The target is a DUF4760 domain-containing protein from Cyanophyceae. Its site is a mostly helical surface that mixes aromatic, aliphatic and charged side chains.

Target sequence: MNWLETTAQLSQIAGVVSVIFAALSIRSNTRLSKRQWNVDTYNLYSERHQKAVENFPNNAFYNRFDDSQLPPRSPELTAAVRRYLFVIQSVDYLAYQKYLDASIWNVWRKDMQRTLRCQLIYREWPDLKQDFIEFESFTQFVEQSFQNAEKGDSNTDSP

The starting design is a helical minibinder of 83 residues: DDFREELKSKDDIFDRAFFLFKELNKADKNNDKEGLKEALDAVADVLSDHYDSDFVDKAVSSVDYDDIDDMVLAAAAFIFLLL

Co-folded model of the target and the binder:
Amino acid sequence: MNWLETTAQLSQIAGVVSVIFAALSIRSNTRLSKRQWNVDTYNLYSERHQKAVENFPNNAFYNRFDDSQLPPRSPELTAAVRRYLFVIQSVDYLAYQKYLDASIWNVWRKDMQRTLRCQLIYREWPDLKQDFIEFESFTQFVEQSFQNAEKGDSNTDSP
Amino acid sequence: DDFREELKSKDDIFDRAFFLFKELNKADKNNDKEGLKEALDAVADVLSDHYDSDFVDKAVSSVDYDDIDDMVLAAAAFIFLLL
């Protein structure tokens, strides 16, 4: 038996295993595989989220009630918001299909709701909603986040 | 066929990934194993532009095509790698 050929075959299999292991760890249902999947999913989401929002203008997150301080609409800004919405939609899909632990999803859902409350997302959503219409759970989640922002932010009178 | 042509018409990687997510969702809702296989194969083709194609082919070949949940999870994870 040629050990060099066997070693080369094992190296190719190891490459395949590394990608699939991260993706299918929940399916194996072992405690280690499930923890690794949660860590890998958290890290991937965090990176994609940070990358998506880095294209948002700084004042997008400041003006919860007044869109007069938002930059003008532009194709580039609308595309950045669409990319952000796709990132959070992909995580919502995994949660809706029960591939995420409910306790992890609860934490992320609250974080996403905070970001969705910014006025930029609210302004851009009517034109972008049609792209996501097939994902009813996601569109309801986005619109519920808007309703909570309007109620919570409109009653910010000082004591 | 029309599916592949529409996929090729998208020049942005996010648009391609989003289209694939829509097709994955449609096939999953309908328990359409052939549609899931087609979606998974299409995601693998797009991944081959960013990863070694032999690696991607081996990843796809390890998926259990008789298990709907396995195909859905694999396709979704592959789409995550595109984003």

All structures and outcomes here are computed predictions, not measurements. The binder meets the target mainly through helices 1 and 4. Each round mutates the best binder so far, called the template, and is compared with it.

Round 1 changes Ala17 to Asp and Phe18 to Asp in helix 1. Both original residues rest on target Phe86, and Phe18 also reaches target Asp131, Phe132 and Phe135. In a word, the prediction is worse. No reliable complex emerges, probably because two carboxylates suit an aromatic patch poorly, especially beside an aspartate.

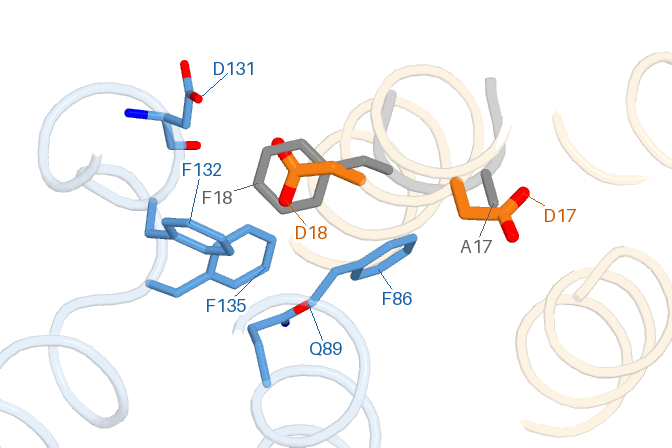
Ala17 to Asp and Phe18 to Asp laid onto the template's pose, with old side chains gray, new ones orange, and target residues, including Phe86, Phe132 and Phe135, blue. Throughout, dashed lines are the polar contacts of just the one model drawn; the discussion ignores those that don't recur across predictions.

Round 2 changes Phe14 to Leu, Lys29 to Glu and Ala76 to Phe. Phe14 lies against target Arg83, while Lys29 and Ala76 graze target Glu134 and Leu94, respectively. The mutations are predicted to compromise affinity. The binder's placement becomes uncertain, and the lost ring, the reversed charge or the added bulk could each be responsible.

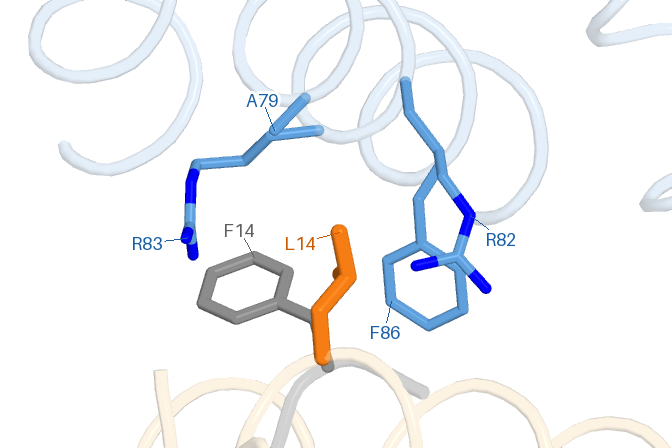
Phe14 to Leu, near target Arg82, Arg83 and Phe86.

Round 3 changes Lys29 to Ile, at the fringe of target Glu134, and Phe78 to Leu, where the ring leans on target Ile20. With these installed, the design is expected to be an inferior binder. There is no dependable structure to inspect, though leucine may cover that hydrophobic spot less fully.

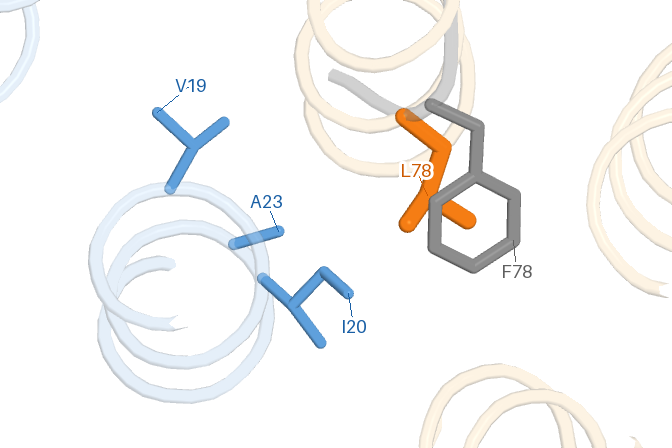
Phe78 to Leu, near target Val19, Ile20 and Ala23.

Round 4 changes Phe14 to Ala and Val72 to Leu. Phe14 touches target Arg83, and Val72 sits against target Tyr93 and Tyr99. The computed verdict is worse, so the starting design remains the template. The new contacts are uncertain, but removing the ring plausibly costs packing, and leucine might crowd the tyrosines.

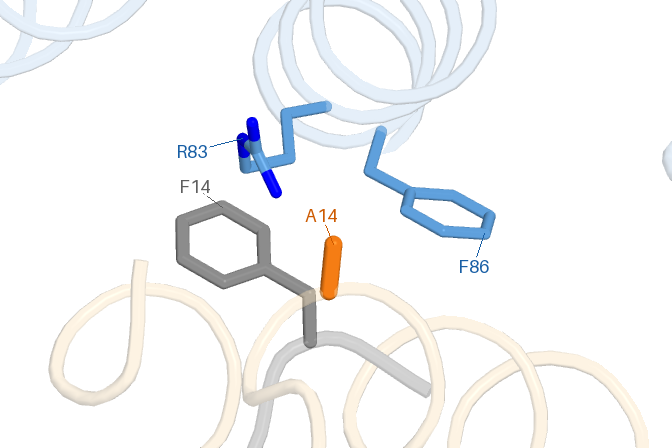
Phe14 to Ala, beside target Arg83 and Phe86.

Round 5 changes Leu7 to Glu and Ala76 to Val. Leu7 has no consistent partner, and Ala76 only brushes target Leu94. The pair boosts predicted affinity and is carried into the template. Val76 packs against target Tyr93 and Leu94, suggesting that a small branched side chain fills spare room. Glu7 makes no stable contact in this model, but binder Asp11 gains a salt bridge to target Arg83, and binder Ser62 and Leu73 pick up target Arg27 and Ile26, respectively. Neither mutation can be credited alone.

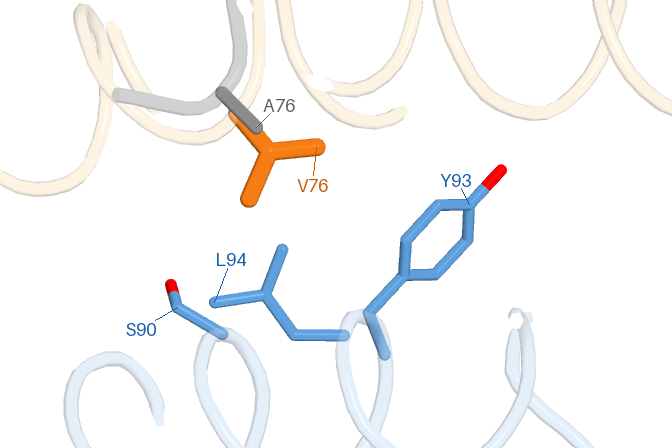
Ala76 to Val, near target Ser90, Tyr93 and Leu94.

Round 6 changes Phe21 to Tyr, Lys22 to Asn and Leu83 to Asn. Phe21 nestles among target Phe86, Gln89, Ser90 and Tyr93. Lys22 forms a salt bridge with target Glu134 and a hydrogen bond to the backbone of target Asp131, while Leu83 covers target Phe86 and Val87. With all three installed, the design is predicted to be a far inferior binder. It cannot be placed reliably. Asparagine lacks lysine's reach and charge, and the other mutations add polarity at hydrophobic contacts, so all may contribute.

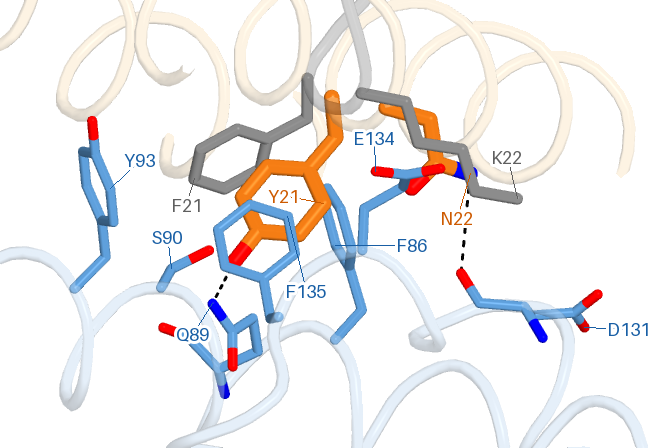
Phe21 to Tyr and Lys22 to Asn, near target Phe86, Tyr93, Asp131 and Glu134.

Round 7 changes Phe21 to Met and Leu81 to Lys. Phe21 spans target Phe86 and Tyr93, while Leu81 touches target Val16 and Ile20 and hydrogen-bonds through its backbone to target Arg48. The mutations severely compromise modelled affinity. No trustworthy arrangement results, perhaps because a flat ring is lost and a positive charge lands on a greasy surface near an arginine.

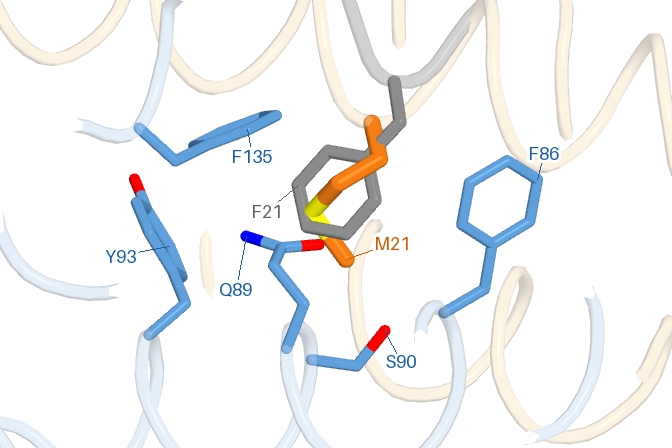
Phe21 to Met, among target Phe86, Ser90, Tyr93 and Phe135.

Round 8 changes Phe14 to Tyr, Phe55 to Ser and Leu83 to Val. Phe14 contacts target Arg83 and Phe86, Phe55 in helix 3 contacts target Val17 and Ile20, and the terminal Leu83 contacts target Phe86 and Val87. With these installed, the design is expected to be a superior binder, and it becomes the template. Tyr14 keeps both partners, Ser55 skims target Val16, and Val83 stays on target Phe86 while adding a backbone hydrogen bond to target Lys51. Binder Phe18 also trades target Phe135 for Arg82. The new bond may help offset the lost packing, but the individual effects are unresolved.

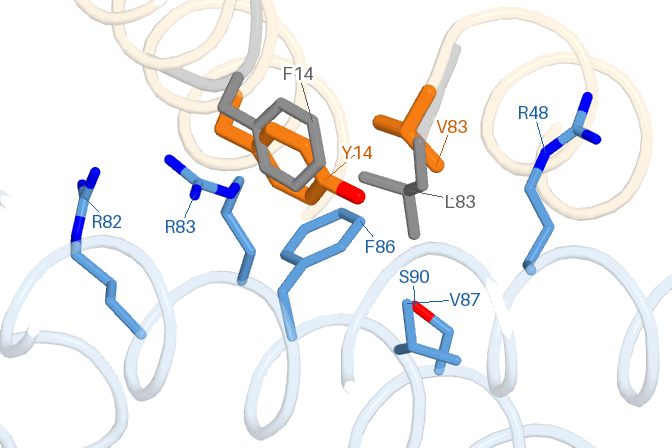
Leu83 to Val and Phe14 to Tyr, near target Arg48, Arg83, Phe86 and Val87.

Round 9 changes Ala17 to Val, against target Phe86, and Ala74 to Met, where the alanine has no regular contact. Put briefly, the prediction is far worse. Val17 keeps its partner and Met74 reaches target Ala23 and Leu24. However, the template's salt bridge from Glu7 to target Arg83 disappears, as do the links from Phe18 to target Arg82 and from Val83 to target Lys51. The extra bulk may shift the binder out of position.

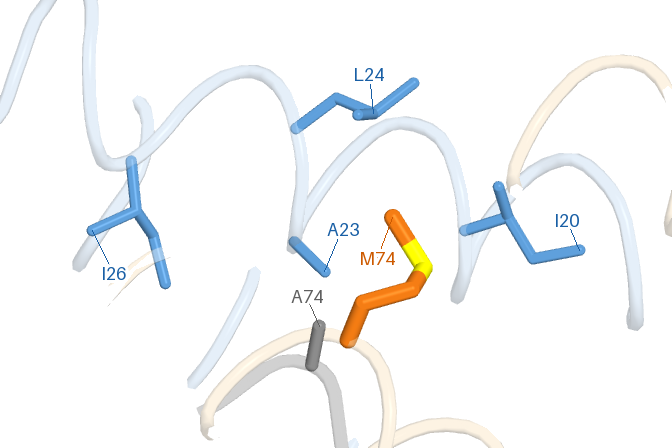
Ala74 to Met, near target Ile20, Ala23 and Leu24.

Round 10 changes Tyr14 to Val, replacing a ring that lies on target Arg83 and Phe86. The mutation sharply reduces predicted affinity. Val14 reaches only the arginine, and binder Val83 loses its bond to target Lys51. A short branched side chain apparently cannot bridge the two partners as the ring does, and valine is also a poorer fit for helices.

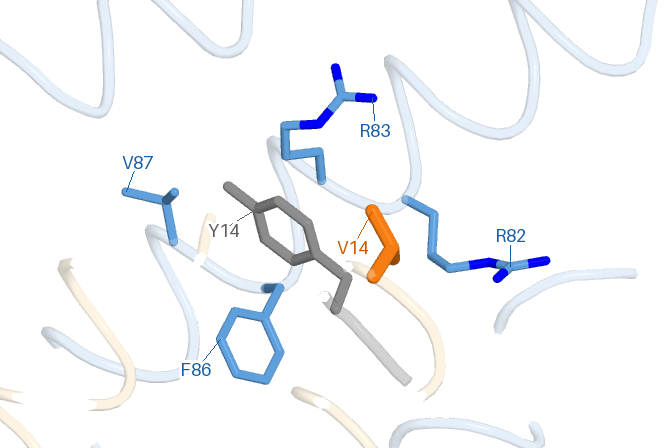
Tyr14 to Val, beside target Arg83 and Phe86.

Round 11 changes Lys10 to Gln, Phe18 to Tyr and Ala59 to Ser. Lys10 sits near the like charge of target Arg83, Phe18 fits among target Arg82, Phe86, Asp131 and Phe132, and Ala59 has no lasting contact. With these installed, the design is modelled as a much poorer binder. Gln10 has no steady partner, Tyr18 hydrogen-bonds to the backbone of target Asp131, and Ser59 meets target Ile20. Meanwhile, binder Glu7, Tyr14 and Val72 lose target Arg83, Phe86 and Tyr99, respectively. Accommodating the new hydroxyls may cost more than it returns.

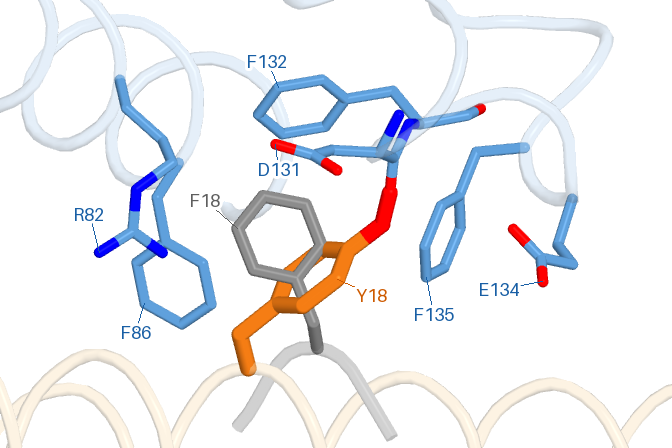
Phe18 to Tyr, among target Arg82, Phe86, Asp131 and Phe132.

Round 12 changes Leu24 to Met, at a helix 1 position that just grazes target Tyr93. In a word, the computed result is worse. Met24 packs more fully on that tyrosine, and binder Leu81 regains target Ile20, so the contacts do not explain the decline.

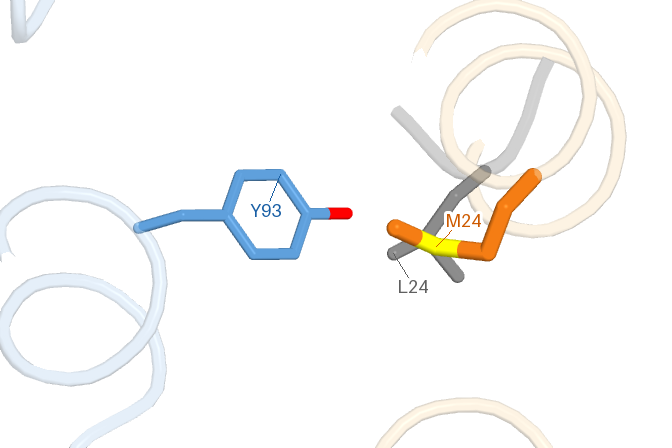
Leu24 to Met, beside target Tyr93.

Round 13 changes Ala59 to Gly, removing a helix 3 methyl group with no consistent partner. The mutation is predicted to leave affinity about the same, and the template is unchanged. Gly59 makes only glancing contact with target Ile20, which suggests a peripheral position.

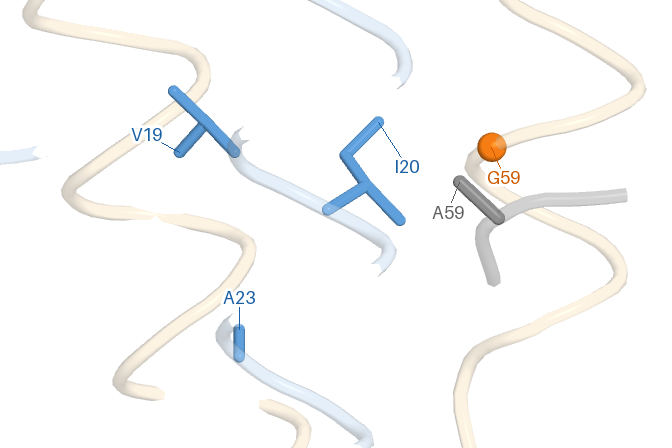
Ala59 to Gly, near target Val19, Ile20 and Ala23.

Round 14 changes Ala17 to Ile, Phe80 to Arg and Leu81 to Glu. Ala17 touches target Phe86, Phe80 sits among target Leu44, Ser90 and Val91, and the backbones of Phe80 and Leu81 both bond to target Arg48. With these installed, the design is expected to be a far weaker binder. No credible complex forms, probably because two charges replace the hydrophobic end of helix 4, and isoleucine may also crowd target Phe86.

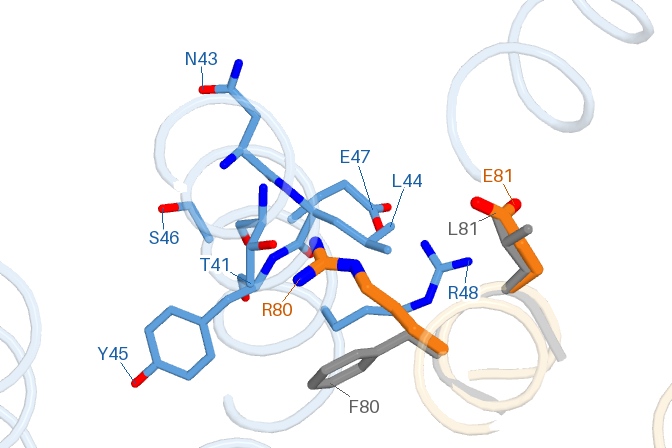
Phe80 to Arg and Leu81 to Glu laid onto the template's pose, near target Leu44, Tyr45 and Arg48.

Round 15 changes Leu73 to Met, where helix 4 meets target Trp37 and Tyr99. The predicted verdict is better, and the mutation is kept. Met73 has the same partners, while binder Val83 slips off target Phe86, so the contacts offer no clear explanation. A flexible, sulfur-containing side chain may simply fit the two rings more comfortably.

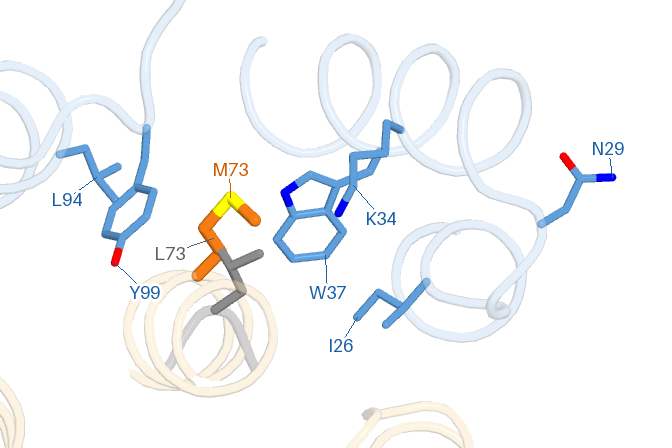
Leu73 to Met, near target Trp37 and Tyr99.

The best design overall is the one from round 15, which is predicted to bind far better than the start. It carries Leu7 to Glu, Phe14 to Tyr, Phe55 to Ser, Leu73 to Met, Ala76 to Val and Leu83 to Val.

Final sequence: DDFREEEKSKDDIYDRAFFLFKELNKADKNNDKEGLKEALDAVADVLSDHYDSDSVDKAVSSVDYDDIDDMVMAAVAFIFLLV

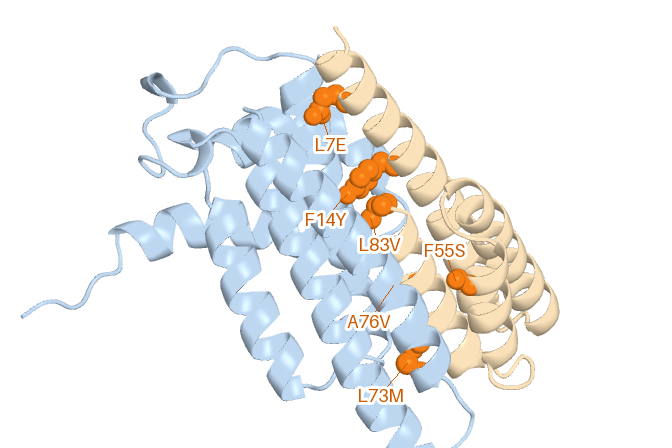
The final complex, with the target pale blue, the binder pale orange, and side chains that differ from the start as orange spheres.

On helix 1, the predictions favor an aromatic face of Tyr14, Phe18 and Phe21 around target Phe86, with a small Ala17 among them. Complementary charges flank it: Glu7 and Asp11 pair with target Arg83, Asp15 with target Arg82, and Lys22 with target Glu134. On helix 4, they favor hydrophobic side chains: Met73 against target Trp37 and Tyr99, Val76 against target Leu94, and Phe80 and Leu81 against target Leu44. The binder's C-terminal backbone bonds to target Arg48 and Lys51.

Single mutations argue against valine at binder position 14 and methionine at 24. Combined mutations, whose evidence is less direct, argue against enlarging Ala17 or Ala74, replacing Phe18, Phe21 or Lys22, and placing charges at 80 and 81. The predictions do not reward extra contacts for their own sake, particularly when established ones are lost in exchange.